# A nanobody against a Paenibacillus DUF1934 protein

The starting design is a nanobody that lies across the strands of its target, a DUF1934 domain-containing protein from Paenibacillus psychroresistens, touching it with all three CDR loops and part of the framework. The structures and binding effects described here are computational predictions, with no experiments behind them.

Target: MRRKSLKSNLNITPRAYTKQHSCCRVLLRIFASKRGGKTMMEKRNVKLQIASQSDGQMIEQTFNAELYVKGDHSYYRYNETDENMGRTITTLKVEPGQIRIIRHGDVQSEQSFALQSHRSFSYQTPQGRLELTTFTHAINVGLVEQIGTISWSYDLFVSDELSGTYSLIVEISELD

Starting nanobody: EVQLVESGGGLVQAGGSLRLSCVASGIDITFDLMAWYRQPPGNERDWVATITPDGKIYADSVKGRFTVSRDNAKNTLYLQMNSLEPEDTATYYCWDDFDDIWGQGTLVTVSS

The predicted pose of the binder on its target:
Amino acid sequence: MRRKSLKSNLNITPRAYTKQHSCCRVLLRIFASKRGGKTMMEKRNVKLQIASQSDGQMIEQTFNAELYVKGDHSYYRYNETDENMGRTITTLKVEPGQIRIIRHGDVQSEQSFALQSHRSFSYQTPQGRLELTTFTHAINVGLVEQIGTISWSYDLFVSDELSGTYSLIVEISELD
Amino acid sequence: EVQLVESGGGLVQAGGSLRLSCVASGIDITFDLMAWYRQPPGNERDWVATITPDGKIYADSVKGRFTVSRDNAKNTLYLQMNSLEPEDTATYYCWDDFDDIWGQGTLVTVSS
Repeated sequence: MRRKSLKSNLNITPRAYTKQHSCCRVLLRIFASKRGGKTMMEKRNVKLQIASQSDGQMIEQTFNAELYVKGDHSYYRYNETDENMGRTITTLKVEPGQIRIIRHGDVQSEQSFALQSHRSFSYQTPQGRLELTTFTHAINVGLVEQIGTISWSYDLFVSDELSGTYSLIVEISELD
Repeated sequence: EVQLVESGGGLVQAGGSLRLSCVASGIDITFDLMAWYRQPPGNERDWVATITPDGKIYADSVKGRFTVSRDNAKNTLYLQMNSLEPEDTATYYCWDDFDDIWGQGTLVTVSS
């Protein structure tokens, strides 16, 4: 088995701790004053239809997800259903300038996508660990009140070798 | 300022128990996905347990021995660790997904 990396977990940086939270705290403070001093996040239930395409093959999945909004960030959290994912919870985060996919459970990873950027991350499963890198070609966010379509495309590299090129479309709708 | 602060680590004999706490400030964790991780000496950080409003999941190595919980009124995440083994020796960290923040860690040492 490949030796597990000694690097820190999930490529989380001190920047995320300090700067990214200032905007959100102002917005949360406004909500807290309306709700007797407690910060309130409104939960909505949505459906995600996710299509991923590479080399002419397309995989489609549908999830029921919980939608949370915090400042300029939108979070869509759902349970993975594919047997190969095991007991894994995924959060799709839509943020200004980037999309992030965070997985916890049997699969662990933190992927981020920003235009024209190489982003490296660790992808860990019970079967082993991979060090991956993406380069993002396009991101389109067409959301109105967090409903609509998100799409992005990227190259995936394994050990600095191109493994494939992917296009993703996520269609987000209210649950019936 | 948003912070997570772990406490409750220490030295314990094999077979013993400890309860870790992670107090959140500057945010309300009621709806958050929160997780415990641990970093054994000289090794990478490993996932331990995750809690959401809807449920809890555990790494196979701790299932049945560890319990994650939270008290929303105290804005605090807990990890109850029972039947501790020397292999559980690590620095334990809490993590919040919505704000993408980590605590400073608390050291647990399990002696044989």

Numbering runs sequentially along each chain, without an antibody scheme. The binder's Leu33 and Trp95 flank target His104, its Phe98 rests against target Met41, Tyr68 and Tyr75, and its Asp97, Asp99 and Asp100 pair with target Arg77, Lys70 and Arg100, respectively. This design is the first running best.

## CDR3 and its neighbours

Q: What happens with methionine in place of Gly26 and valine in place of Phe98?

A: The variant ranks worse and is dropped. Position 26, in CDR1, makes no lasting contact either way. Val98 keeps the backbone hydrogen bond to target Tyr75 but trades Tyr68 for Lys70, and the binder moves. Losing the aromatic ring is a plausible cause, though the swaps are not separated.

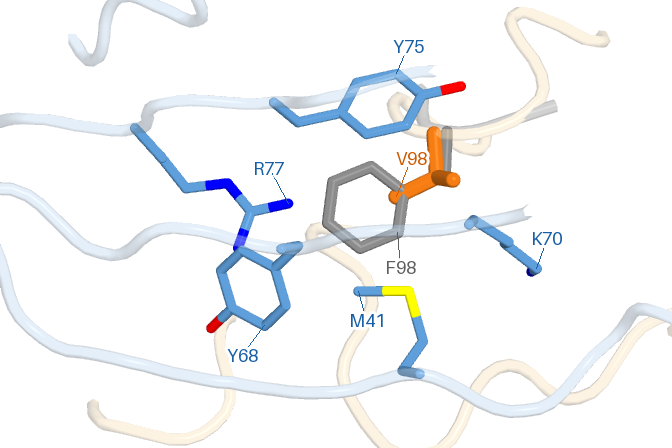
Valine in place of Phe98 near target Met41, Tyr68 and Tyr75, with the old side chain gray, the new one orange and target residues blue. Here and below, any dashes link polar atoms that lie close in one sampled model; the text follows the consensus of the predictions, so the two can differ.

Q: What about glutamate in place of Leu33, with glutamine in place of Trp95?

A: Together they are predicted to weaken binding. Leu33 lay against target Arg77, Ile89 and His104, whereas glutamate hydrogen-bonds to Thr91 and His104. Gln95 gives up tryptophan's broad contact with target Ile102 and His104 and only grazes Glu110. The new polar bonds may not repay the lost packing.

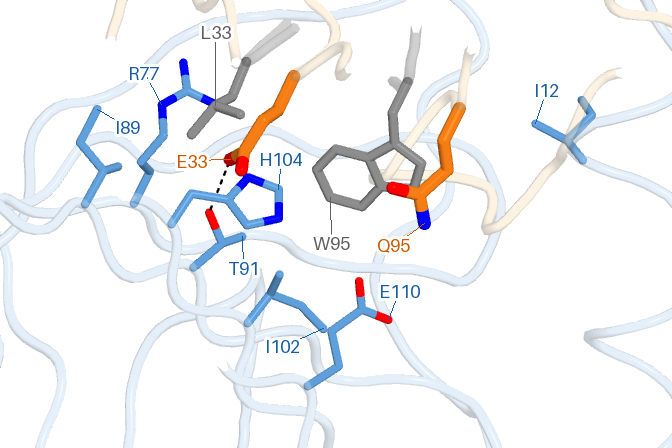
Glutamate in place of Leu33 and glutamine in place of Trp95, near target Thr91, Ile102 and His104.

Q: How does arginine in place of Phe98 fare?

A: It is expected to hurt. Arginine keeps target Tyr75 but leaves Met41 and Tyr68 for Lys70, another positive residue. Valine also lost Tyr68, which suggests that this site favors a ring spanning both tyrosines.

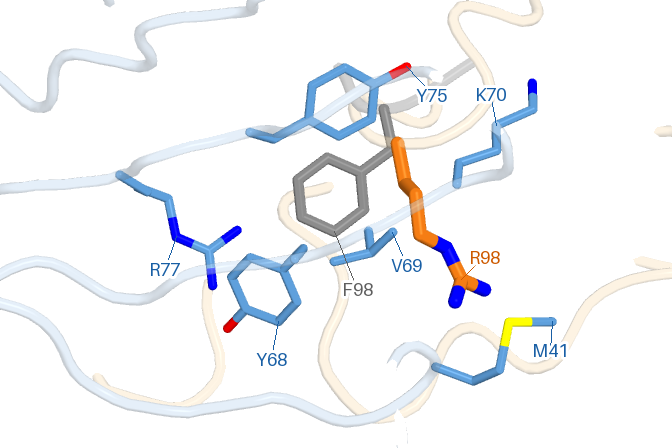
Arginine in place of Phe98, near target Tyr68, Lys70 and Tyr75.

## Around CDR1 and CDR2

Q: What does methionine in place of Phe31 do?

A: It is predicted to be tolerated, leaving the running best as it is. Like phenylalanine, it leans against target Tyr68 while its backbone hydrogen-bonds to Arg77, so a ring seems unnecessary here.

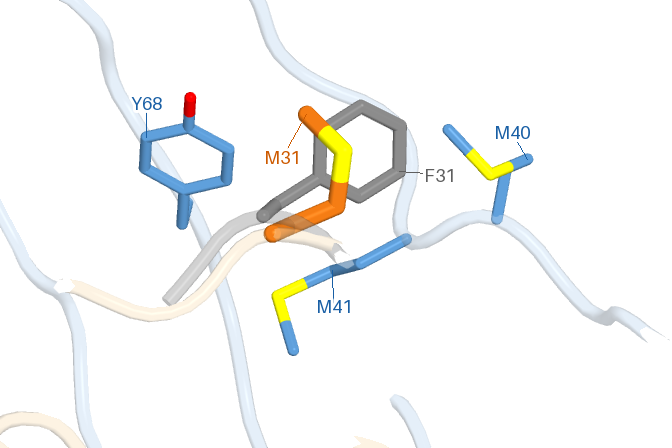
Methionine in place of Phe31, near target Met40, Met41 and Tyr68.

Q: And alanine in place of Thr50?

A: Predicted binding is about the same, and threonine stays. This CDR2 residue only brushes target Ile89 and His104, so alanine, which makes no lasting contact, has little to lose.

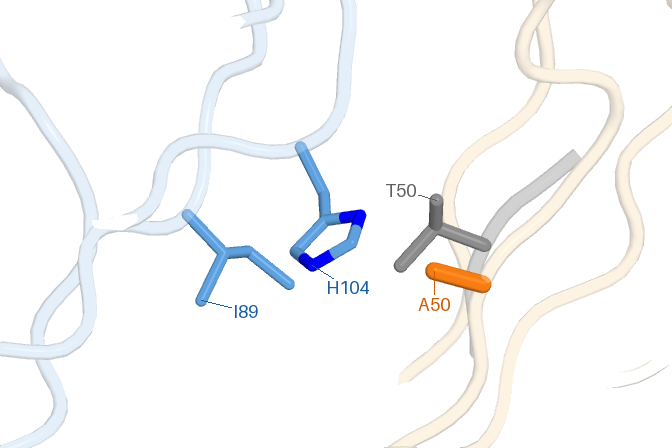
Alanine in place of Thr50, near target Ile89 and His104.

Q: What comes of threonine in place of Gly26?

A: The variant ranks level with the running best and is not kept. Neither residue holds the target. The binder moves and its Asp60 loses a salt bridge to target Arg87, apparently at little cost.

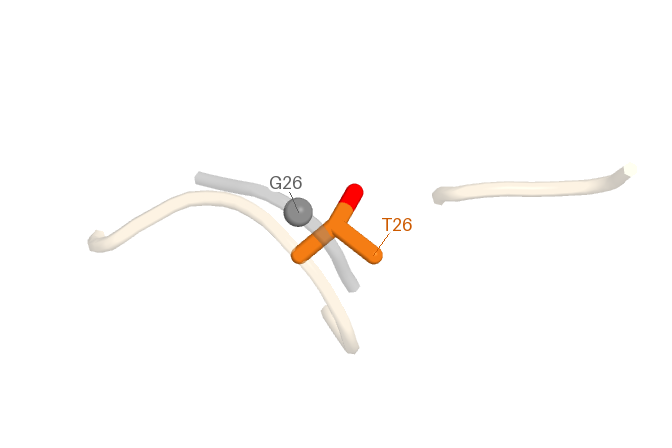
Threonine in place of Gly26, with no target residue near enough to draw.

Q: Suppose tyrosine goes in place of Leu33 and serine in place of Asp54?

A: Predicted binding is weaker, so both are set aside. Tyr33 keeps target Arg77 and Ile89 and reaches Glu66 and Tyr68, but leaves His104. Ser54 removes a negative charge beside target Glu66. The binder repositions, perhaps to fit the larger ring, and its Phe31 loses the backbone bond to target Arg77.

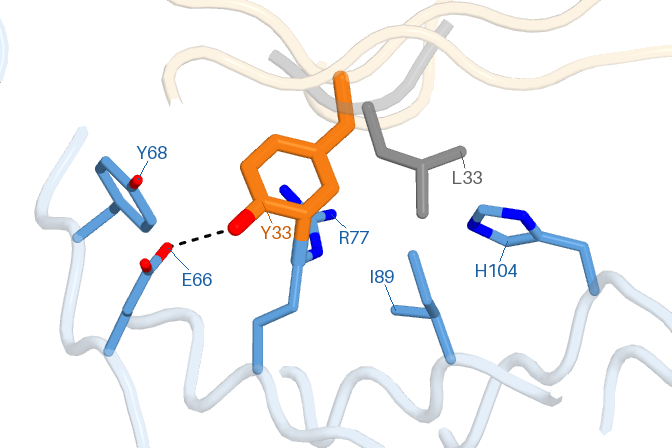
Tyrosine in place of Leu33, near target Glu66, Tyr68, Arg77 and Ile89.

Q: What does serine in place of Asp54 do alone?

A: It is expected neither to help nor to hurt, and is not adopted. Serine just skims target Glu66, and relieving the repulsion brings no evident gain. This points to tyrosine as the likely problem in the previous pair.

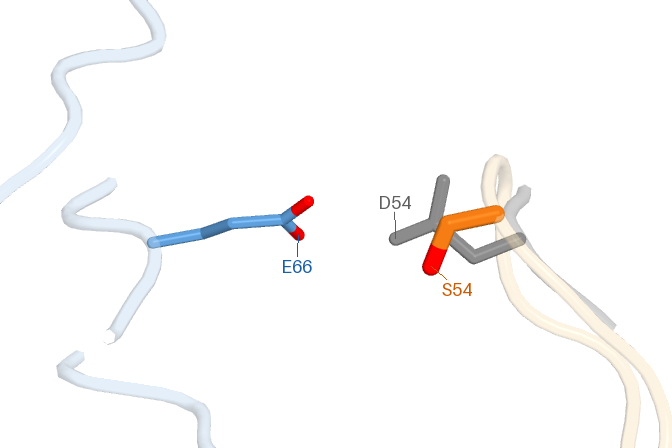
Serine in place of Asp54, near target Glu66.

## Charged and polar sites

Q: How does glutamate in place of Asp99 compare?

A: It is predicted to be tolerated, with no gain to carry forward. Either acid forms the salt bridge to target Lys70, whose flexible side chain can presumably accommodate both lengths.

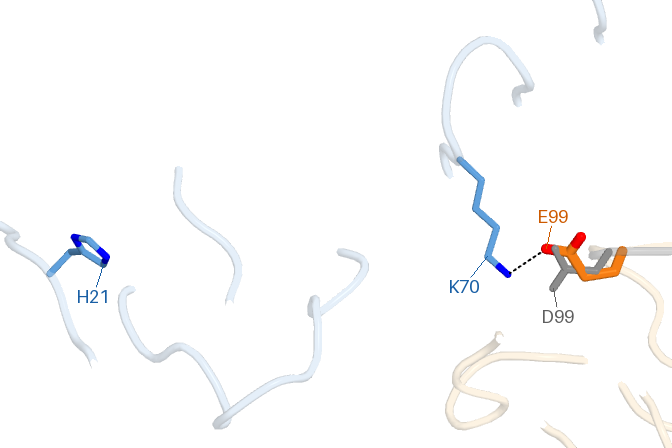
Glutamate in place of Asp99, near target Lys70.

Q: What follows from serine in place of Ala35 and aspartate in place of Pro53?

A: The pair is predicted to be damaging. Position 35 grazes target His104 either way. Where proline only brushed target Arg77, Asp53 forms salt bridges with Lys43 and Arg77 and a hydrogen bond to Tyr68. However, it also approaches the negative Glu66, and binder Leu33 slips off target His104. Those costs, or losing proline's rigidity, may outweigh the new bonds.

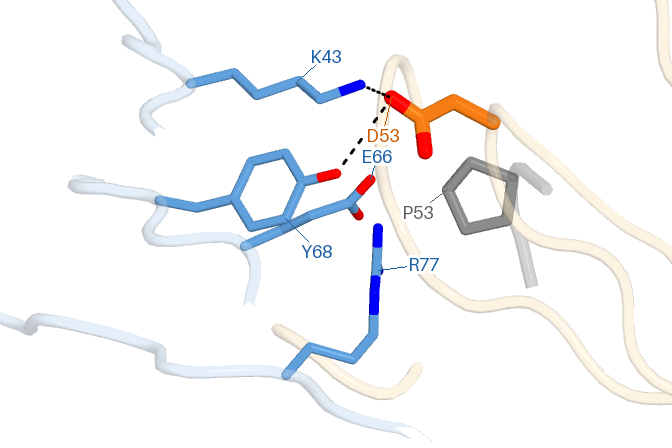
Aspartate in place of Pro53, near target Lys43, Glu66, Tyr68 and Arg77.

Q: What about glutamine in place of Leu33, with glutamate in place of Gly55?

A: This variant ranks better and becomes the running best. Gln33 exchanges leucine's packing for a hydrogen bond to target Thr91. Glu55 reaches the target where glycine did not, bonding to Asn79 and lying against Ile89. As the binder resettles, its framework Tyr37 and Asp46 engage target Glu110 and Arg129, while its Phe31 and Asp97 lose their bonds to target Arg77. Neither swap can be credited alone.

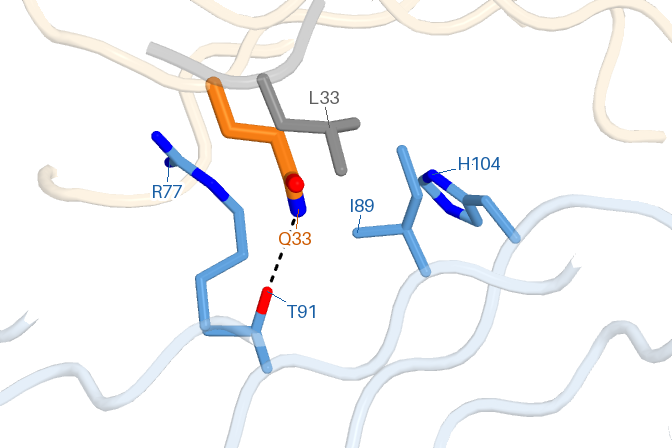
Glutamine in place of Leu33, near target Arg77, Ile89, Thr91 and His104.

## Along the target's strands

Q: With those swaps aboard, what does glutamine in place of Ile57 do?

A: It is expected to hurt and is discarded. Ile57 nestles against target Arg87, Ile89 and His104, and glutamine loses His104. The binder shifts, breaking its new bonds to target Thr91, Glu110 and Arg129. A branched hydrophobic side chain probably steadies this arrangement.

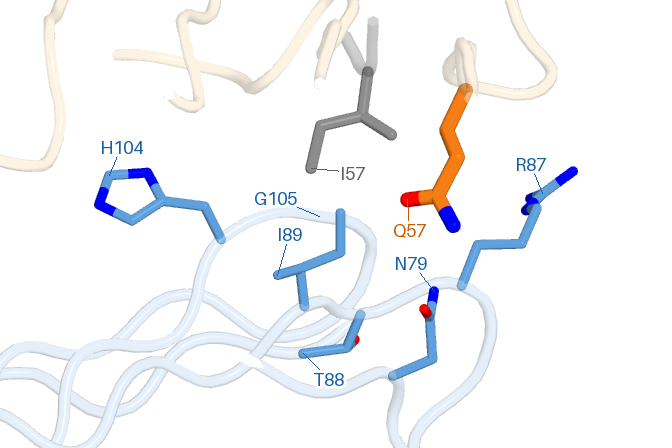
Glutamine in place of Ile57, near target Arg87, Ile89 and His104.

Q: And proline in place of Asp32?

A: It is predicted to strengthen binding and joins the running best. Aspartate grazes target Met41 and Lys70, and proline grazes Met41 and Arg77, so contacts do not explain the gain. Proline might stiffen CDR1 in a useful shape.

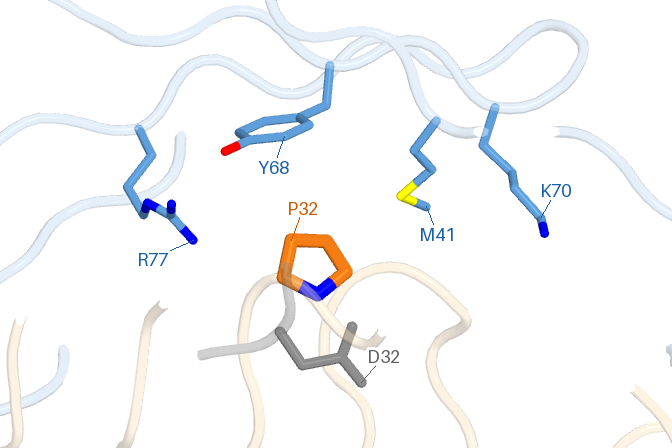
Proline in place of Asp32, near target Met41, Lys70 and Arg77.

Q: How does leucine in place of Asp97 fare?

A: It is predicted to be advantageous and is carried forward. Aspartate held target Lys93 through a salt bridge and a backbone hydrogen bond, whereas leucine settles against Tyr75, Thr91 and Ile102. Covering this largely nonpolar patch seems worth more than a charge pair, which must compete with water.

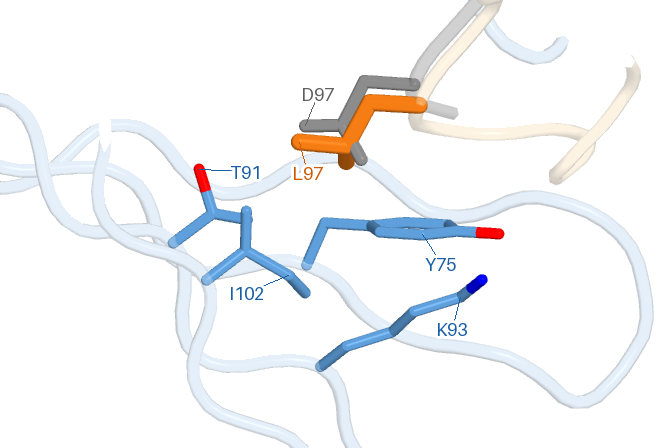
Leucine in place of Asp97, near target Tyr75, Thr91, Lys93 and Ile102.

## The CDR1 edge

Q: What happens with arginine in place of Thr30?

A: The ranking is about the same, so threonine remains. Neither side chain makes lasting contact with the target, leaving the added charge without a partner there.

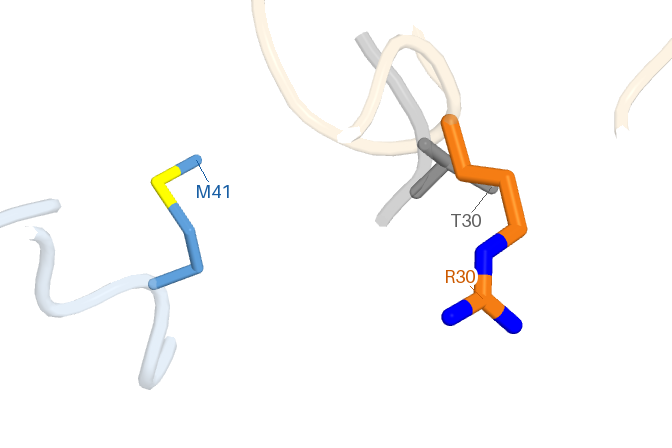
Arginine in place of Thr30, near target Met41.

Q: And with glycine in place of Phe31?

A: Predicted binding is essentially unchanged, and the swap is not kept. In the running best, Phe31 only brushes target Met41, and glycine loses even that. As with methionine earlier, the ring appears dispensable.

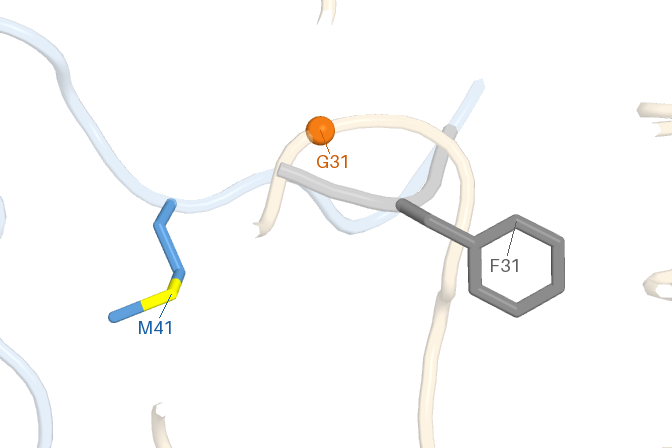
Glycine in place of Phe31, near target Met41.

## The whole interface

The overall best design carries Pro32, Gln33, Glu55 and Leu97. It ranks far better than the start, and its interface is predicted with confidence.

Final nanobody: EVQLVESGGGLVQAGGSLRLSCVASGIDITFPQMAWYRQPPGNERDWVATITPDEKIYADSVKGRFTVSRDNAKNTLYLQMNSLEPEDTATYYCWDLFDDIWGQGTLVTVSS

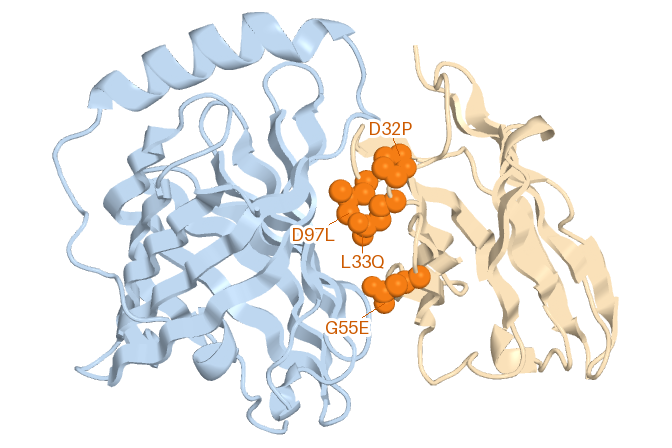
The final complex, with the target pale blue, the binder pale orange and side chains that differ from the start as orange spheres.

The predictions favor hydrophobic cover across the target's strands: leucine at binder position 97 against Tyr75, Thr91 and Ile102, phenylalanine at 98 against Tyr68 and Tyr75, and isoleucine at 57 against Ile89 and His104. Binder Trp95 also covers target Ile102 and His104, though it is never swapped alone.

Around this core, they favor proline at binder position 32 and, as a pair, Gln33 and Glu55, which bond to target Thr91 and Asn79. Acids at binder positions 44, 46, 55, 99 and 100 meet the target's positive Arg129, Arg87, Lys70 and Arg100. Binder positions 30, 31 and 54 appear forgiving.

The predictions argue against arginine at binder position 98, glutamine at 57 and probably tyrosine at 33. They also caution against buying extra polar bonds at the expense of packing around target His104, unless the rest of the interface gains in return.